Biochemist: Which surface of this Rho-GAP domain-containing protein from Timema does the minibinder cover?

The target sequence is MLSSAGGVHSVVEALLLLLESTAEPIIPYNLHNVCLAAGSNYLQCKQVVMQLPEHRKNVFLYLCAFLQETLGHVTENGLDAKTVATLFGTIFLRDPPRSRAELSSRSRNNQVVTRKKANFVYHFLVNDQSDLILGR

The starting binder is QNIFQELLFGLKMFVEENIEELEEEDDEEDFEKLEEQYDIFEAEVMAYFELIEEEEEEEEEEEEEEEEEQ

Predicted structure:
Amino acid sequence: MLSSAGGVHSVVEALLLLLESTAEPIIPYNLHNVCLAAGSNYLQCKQVVMQLPEHRKNVFLYLCAFLQETLGHVTENGLDAKTVATLFGTIFLRDPPRSRAELSSRSRNNQVVTRKKANFVYHFLVNDQSDLILGR
Amino acid sequence: QNIFQELLFGLKMFVEENIEELEEEDDEEDFEKLEEQYDIFEAEVMAYFELIEEEEEEEEEEEEEEEEEQ
């Protein structure tokens, strides 16, 4: 049957796998701390996105617009904005590979960092991106 | 609205940047995997569009006939 074949879940899963396969996340590592700090303020989040190279900015914004369209079907597909923001927050702001010493000291802030990543993405899922997409 | 087409184009360019970086590291398996993942995503988007078009065809066919006859 067509439960999720060719459906929104399949598209989102394929997107996650693709973004996990790249050598670097779409948002460069040097901007990650700024994103985390801006996460409670949409205007600041927009300013961070404007610092991206135009190519990466466009990809990020089109991904967010795509996810907004997907969320329009939340009652049918089981995805909501918080769930999507959490999933894509850890993907867009994927941490670099770590040494063993860093792995042993990470746990206590893991929930806080994950929430801040999700907050950053959430703004772009619930707000209109038209003014940022009007590029060339 | 061509959000899906713009997304596919942007992702293709991003993937190509990553392939160039992986080729410098001589990681042939990694860039072939990345290319495969992009193809899978593209196929899923195309399949999704086909499902939407099938639903629209059943409901909208009759109105187009009248416009052509003017």

Structural biologist: Its two helices cover a largely helical, nonpolar face, including target Val11, Leu18, Tyr62 and Phe66, and reach the target loop from Thr22 to Ile26. All structures and outcomes here are computed, with no measurements behind them.

Biochemist: What does the first trial, L22Y, do?

Structural biologist: Binder Leu22 only grazes target Ala23. Predicted affinity is essentially unchanged, so the starting design remains the running best. The tyrosine hydrogen-bonds to the backbone of target Ser21 and Ala23, without evident benefit.

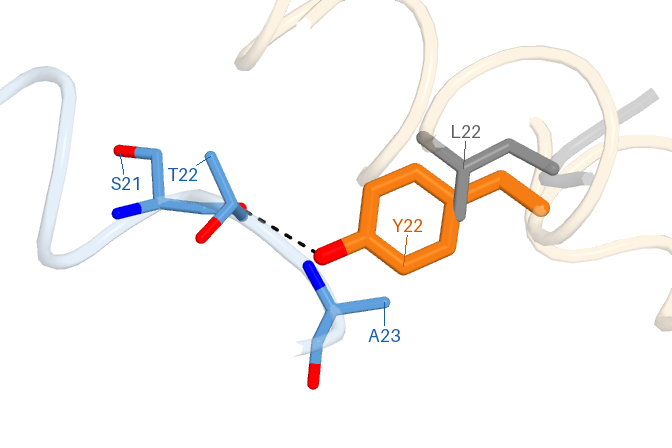
L22Y beside target Ser21, Thr22 and Ala23, with the old side chain gray, the new one orange and target residues blue. Here and below, any dashes link polar atoms that lie close in one sampled model; the text follows the consensus of the predictions, so the two can differ.

Biochemist: And I3V+E21A?

Structural biologist: Binder Ile3 rests on target Ala65 and Phe66, while binder Glu21 sits near the similarly charged target Glu24. The pair is predicted to be tolerated, and is not kept. Valine loses target Phe66 and alanine removes the repulsion, effects that may cancel.

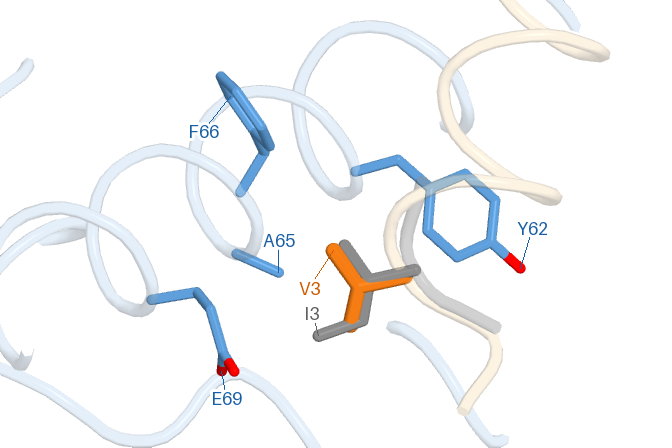
I3V with target Tyr62, Ala65, Phe66 and Glu69.

Biochemist: What about L7W+F41L?

Structural biologist: Binder Leu7 nestles against target Tyr62, Leu63 and Phe66, and binder Phe41 against target Ala14, Leu15 and Leu18. Predicted affinity falls, and no reliable binding arrangement emerges. Tryptophan may crowd its site, or leucine may leave a gap.

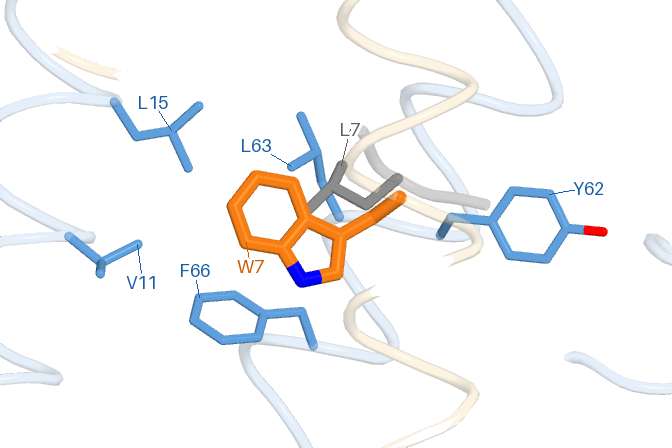
L7W among target Tyr62, Leu63 and Phe66.

Biochemist: How does V15L+A47Q fare?

Structural biologist: Binder Val15 brushes target Leu18, and binder Ala47 has no persistent partner. Predicted affinity holds level, so neither replacement stays. Leucine sits more firmly on target Leu18, but contacts elsewhere both appear and disappear, perhaps evening out.

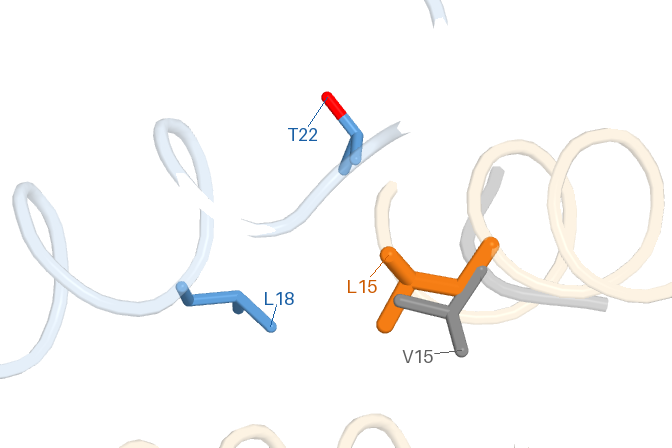
V15L near target Leu18 and Thr22.

Biochemist: What happens with E6D+F14Y?

Structural biologist: Binder Glu6 touches target Tyr62, and binder Phe14 lies against target Thr22, Ile26 and Arg56. This is predicted to be neutral, leaving the running best unchanged. Both retain their packing, and tyrosine adds hydrogen bonds to the target loop, which may only repay the cost of taking its hydroxyl out of water.

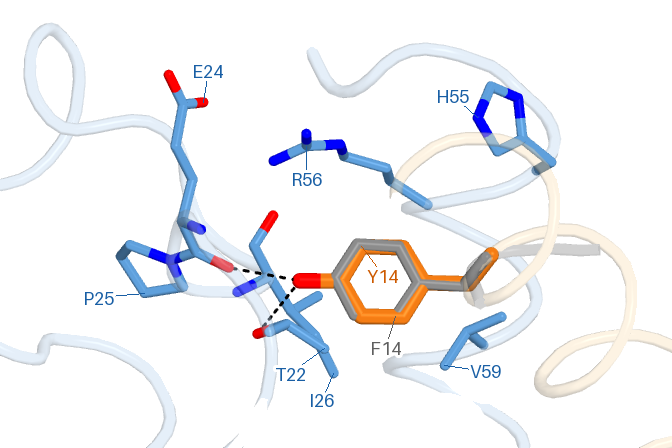
F14Y with target Thr22, Glu24, Ile26 and Arg56.

Biochemist: And L7W+M13Y?

Structural biologist: Binder Leu7 occupies the patch around target Leu63, and binder Met13 leans on target His55. Predicted affinity is lower, and the binder cannot be placed with confidence. Both trials containing L7W suffer, suggesting too little room for tryptophan, though neither isolates it.

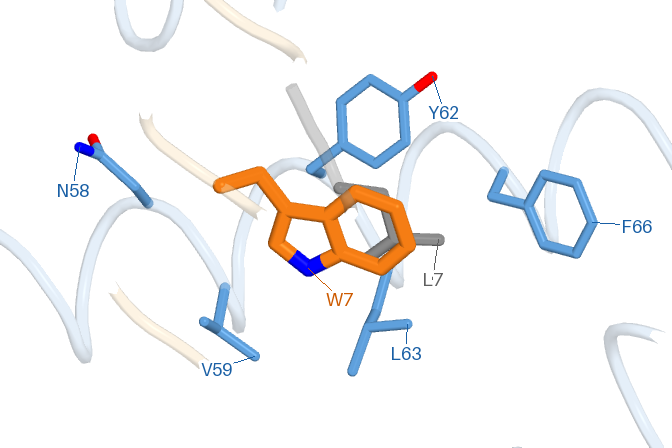
L7W beside target Val59, Tyr62, Leu63 and Phe66.

Biochemist: What does V15P+Y48K give?

Structural biologist: Binder Val15 lightly contacts target Leu18, while binder Tyr48 covers target Gly7, Val8 and Val11. Predicted affinity falls steeply, with no dependable model of the complex. Proline could disrupt the first helix, and lysine would bring charge to a nonpolar patch; either might be responsible.

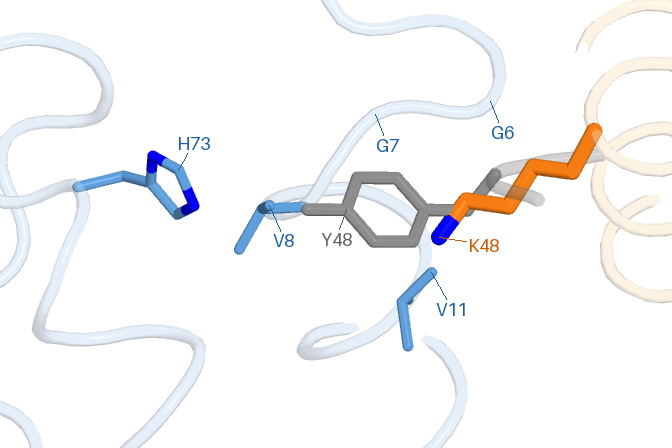
Y48K laid onto the earlier design's pose, near target Gly7, Val8 and Val11.

Biochemist: How about F14Q+L51M?

Structural biologist: Binder Phe14 fits among target Thr22, Ile26 and Arg56, whereas binder Leu51 just reaches target Gly6. The pair is predicted to be severely damaging, and the binder's placement becomes uncertain. Losing the well-packed aromatic ring seems the likelier cause, although the replacements cannot be separated.

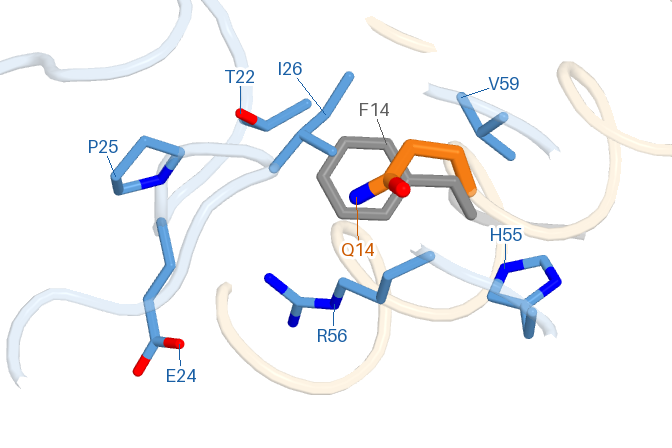
F14Q laid onto the earlier design's pose, among target Thr22, Ile26 and Arg56.

Biochemist: And N18Q+Q37N?

Structural biologist: Binder Asn18 touches target Thr22 and hydrogen-bonds to the target Ala23 backbone; binder Gln37 meets target Leu18. Predicted affinity rises, making this the running best. The longer Gln18 also bonds to the backbone of target Glu24, while the shorter Asn37 bonds to target Ser21. Either amide, or both, may now have a more suitable reach.

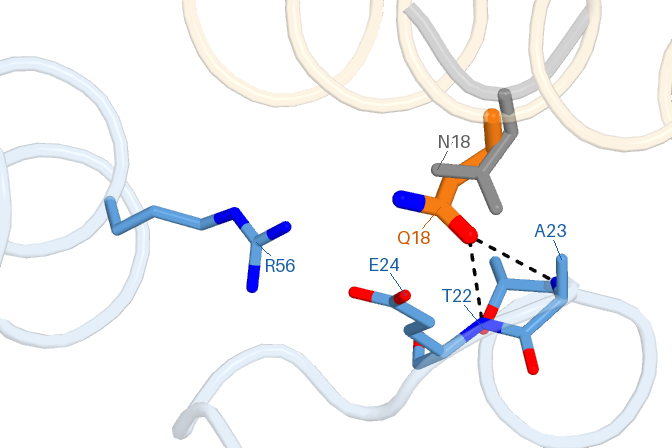
N18Q alongside target Thr22, Ala23 and Glu24.

Biochemist: On that background, what does A47E+Y48W do?

Structural biologist: Binder Ala47 lacks a partner, and binder Tyr48 rests on target Val8 and Val11. The pair is predicted to boost binding and is carried forward. Glutamate makes no lasting contact, but tryptophan keeps both valines, adds target Gly7, Phe66, Glu69, Thr70 and His73, and hydrogen-bonds to the target Ser4 backbone. Its broad ring plausibly helps by bridging target helices, though it is not tested alone.

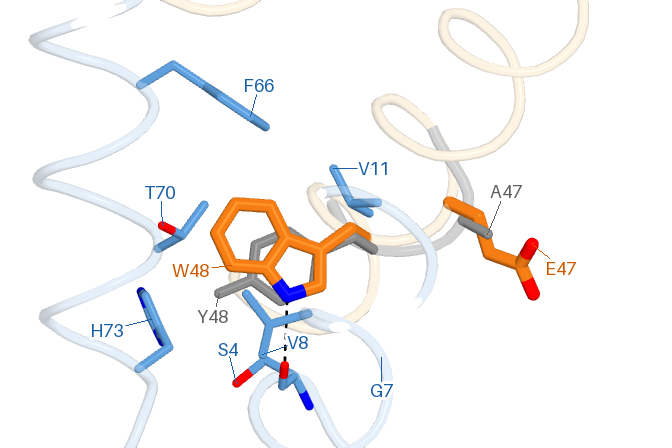
A47E+Y48W with target Ser4, Val8, Val11, Phe66 and His73.

Biochemist: What about F4W+L34W?

Structural biologist: Binder Phe4 contacts target Phe66 and Glu69; binder Leu34 contacts target Ser21 and Thr22. Predicted affinity is far lower. Binder Trp4 loses target Glu69, binder Trp34 gains target Leu18, and binder Trp48 separates from target Ser4. The added bulk may shift the whole binder.

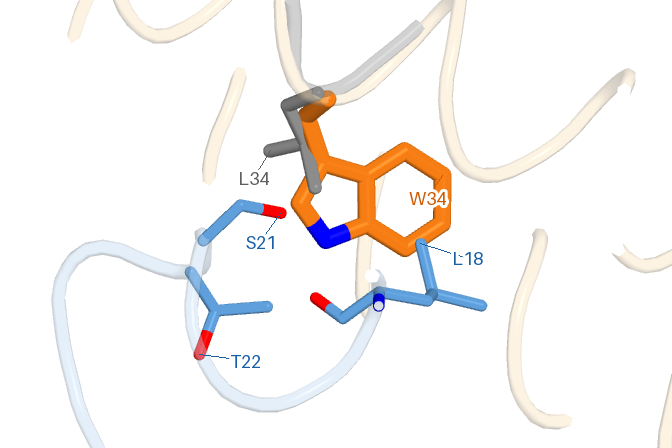
L34W beside target Leu18, Ser21 and Thr22.

Biochemist: And E17Q+W48R?

Structural biologist: Binder Glu17 hydrogen-bonds to target His55 and forms a salt bridge with target Arg56, while binder Trp48 spans the target from Ser4 to His73. The pair is predicted to diminish binding. Glutamine loses the salt bridge, and arginine retains only target Gly7 and Val11. Both losses probably matter.

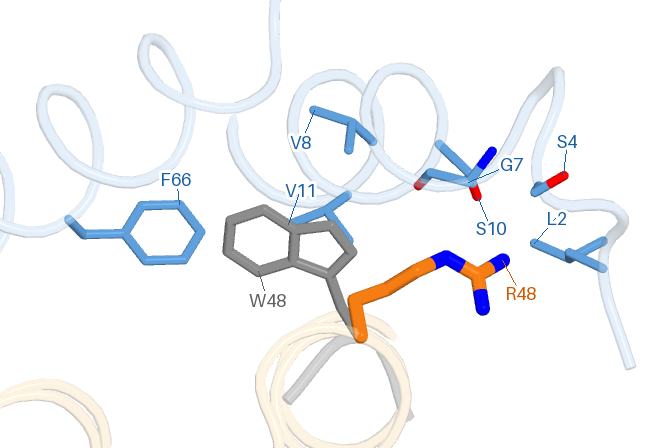
W48R near target Ser4, Gly7, Val11 and Phe66.

Biochemist: What does E21I do alone?

Structural biologist: Binder Glu21 still faces the negative charge of target Glu24. Predicted affinity is higher, and the replacement stays. Isoleucine lies against target Ala23 and Glu24. Since alanine also removes the charge without a gain, the new packing may be important, although I3V accompanies that earlier replacement.

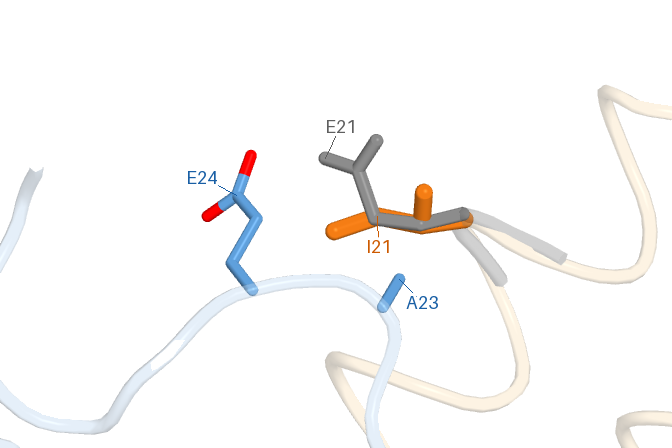
E21I next to target Ala23 and Glu24.

Biochemist: How does E36R+E54A fare?

Structural biologist: Neither binder glutamate consistently touches the target. Predicted affinity stays about the same, and the pair is set aside. The new side chains find no partners either, which likely explains it.

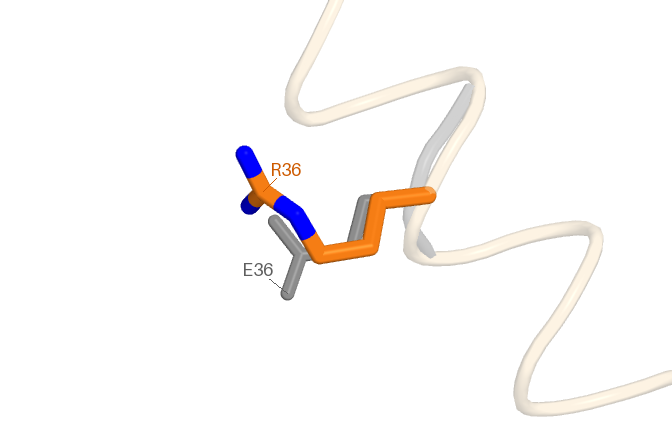
E36R, with no target residue close enough to draw.

Biochemist: And L51Y?

Structural biologist: Binder Leu51 now lies along target Leu2, Ser3 and Ser4. This replacement is predicted to be damaging. Tyrosine loses those contacts, and binder Trp48 and Glu55 lose their hydrogen bonds to the target Ser4 backbone. The ring apparently fits poorly against this end of the target.

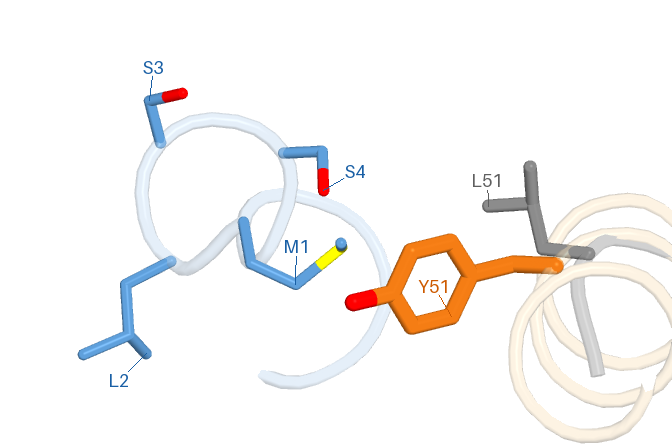
L51Y by target Met1, Leu2, Ser3 and Ser4.

Biochemist: What happens with I3R+L22Y?

Structural biologist: Binder Ile3 touches target Ala65, and binder Leu22 touches target Ala23. Together the replacements are predicted to be advantageous, and both join the running best. Arginine forms a salt bridge with target Glu69, while tyrosine hydrogen-bonds to the backbone of target Ser21, Thr22 and Ala23. L22Y alone is neutral in the starting design, which points toward arginine, but tyrosine may behave differently among its new neighbours.

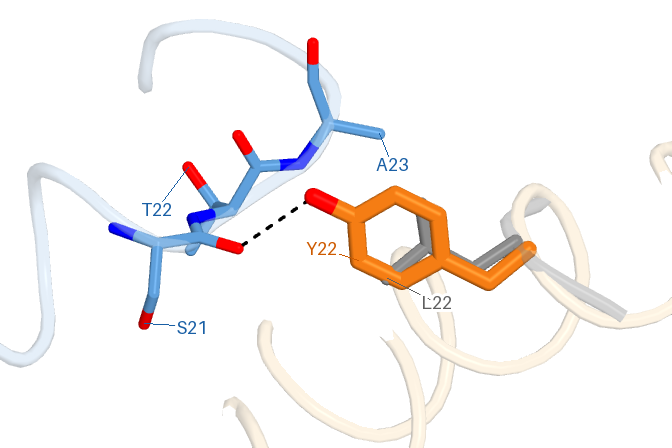
L22Y against target Ser21, Thr22 and Ala23.

Biochemist: What about E55L+E56K?

Structural biologist: Binder Glu55 hydrogen-bonds to the side chain and backbone of target Ser4; binder Glu56 has no regular partner. Predicted affinity falls. Leucine only skims the serine and cannot replace those bonds, a likely cause, while lysine stays unengaged. The distant salt bridge from binder Arg3 also disappears, for no obvious reason.

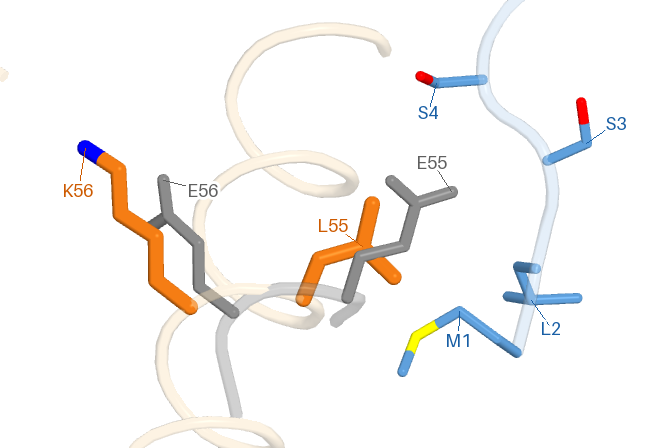
E55L+E56K near target Leu2, Ser3 and Ser4.

Biochemist: And L51Y+E67S?

Structural biologist: Binder Leu51 sits against target Ser3 and Ser4, while binder Glu67 makes no sustained contact. Predicted affinity is lower. Neither new residue engages the target, and binder Trp48 loses target Ser4 and Gly7. The resemblance to L51Y alone implicates tyrosine.

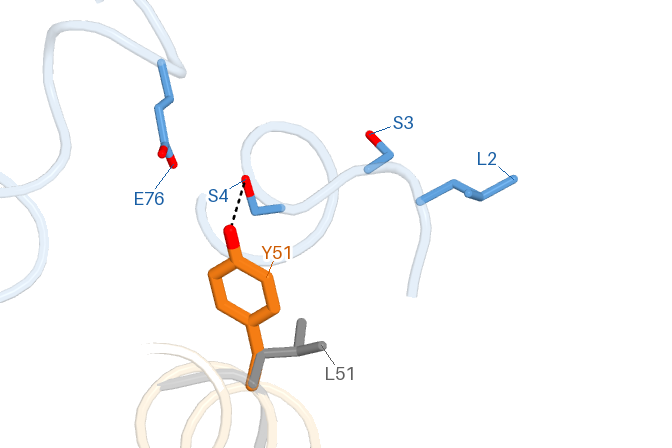
L51Y with target Leu2, Ser3, Ser4 and Glu76.

Biochemist: Which design comes out best overall?

Structural biologist: The one carrying I3R+N18Q+E21I+L22Y+Q37N+A47E+Y48W. Its predicted affinity is far higher than the starting design's, and its interface is modelled confidently.

Its sequence is QNRFQELLFGLKMFVEEQIEIYEEEDDEEDFEKLEENYDIFEAEVMEWFELIEEEEEEEEEEEEEEEEEQ

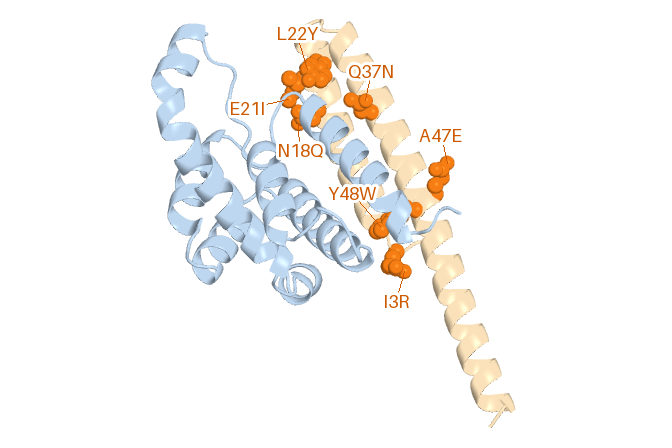
The whole final complex, with the target pale blue, the binder pale orange and side chains that differ from the start as orange spheres.

Biochemist: So what does this target want from a binder?

Structural biologist: The predictions favor a closely fitted nonpolar core: binder Leu7 and Phe41 on the face around target Leu18 and Phe66, an aromatic ring at binder position 14, and tryptophan at 48 bridging target helices. Along the target stretch from Ser21 to Glu24, they favor hydrogen bonding from binder Gln18, Tyr22 and Asn37, with nonpolar isoleucine at 21. At the edges, binder Arg3 and Glu17 complement the charges of target Glu69 and Arg56, while binder Leu51 and Glu55 hold target Ser4.

The clearest thing to avoid is tyrosine at binder position 51. With less certainty, because the replacements come in pairs, the predictions also disfavor tryptophan at binder positions 4, 7 and 34, proline at 15, glutamine at 14, positive charge at 48, and removal of the glutamates at 17 and 55.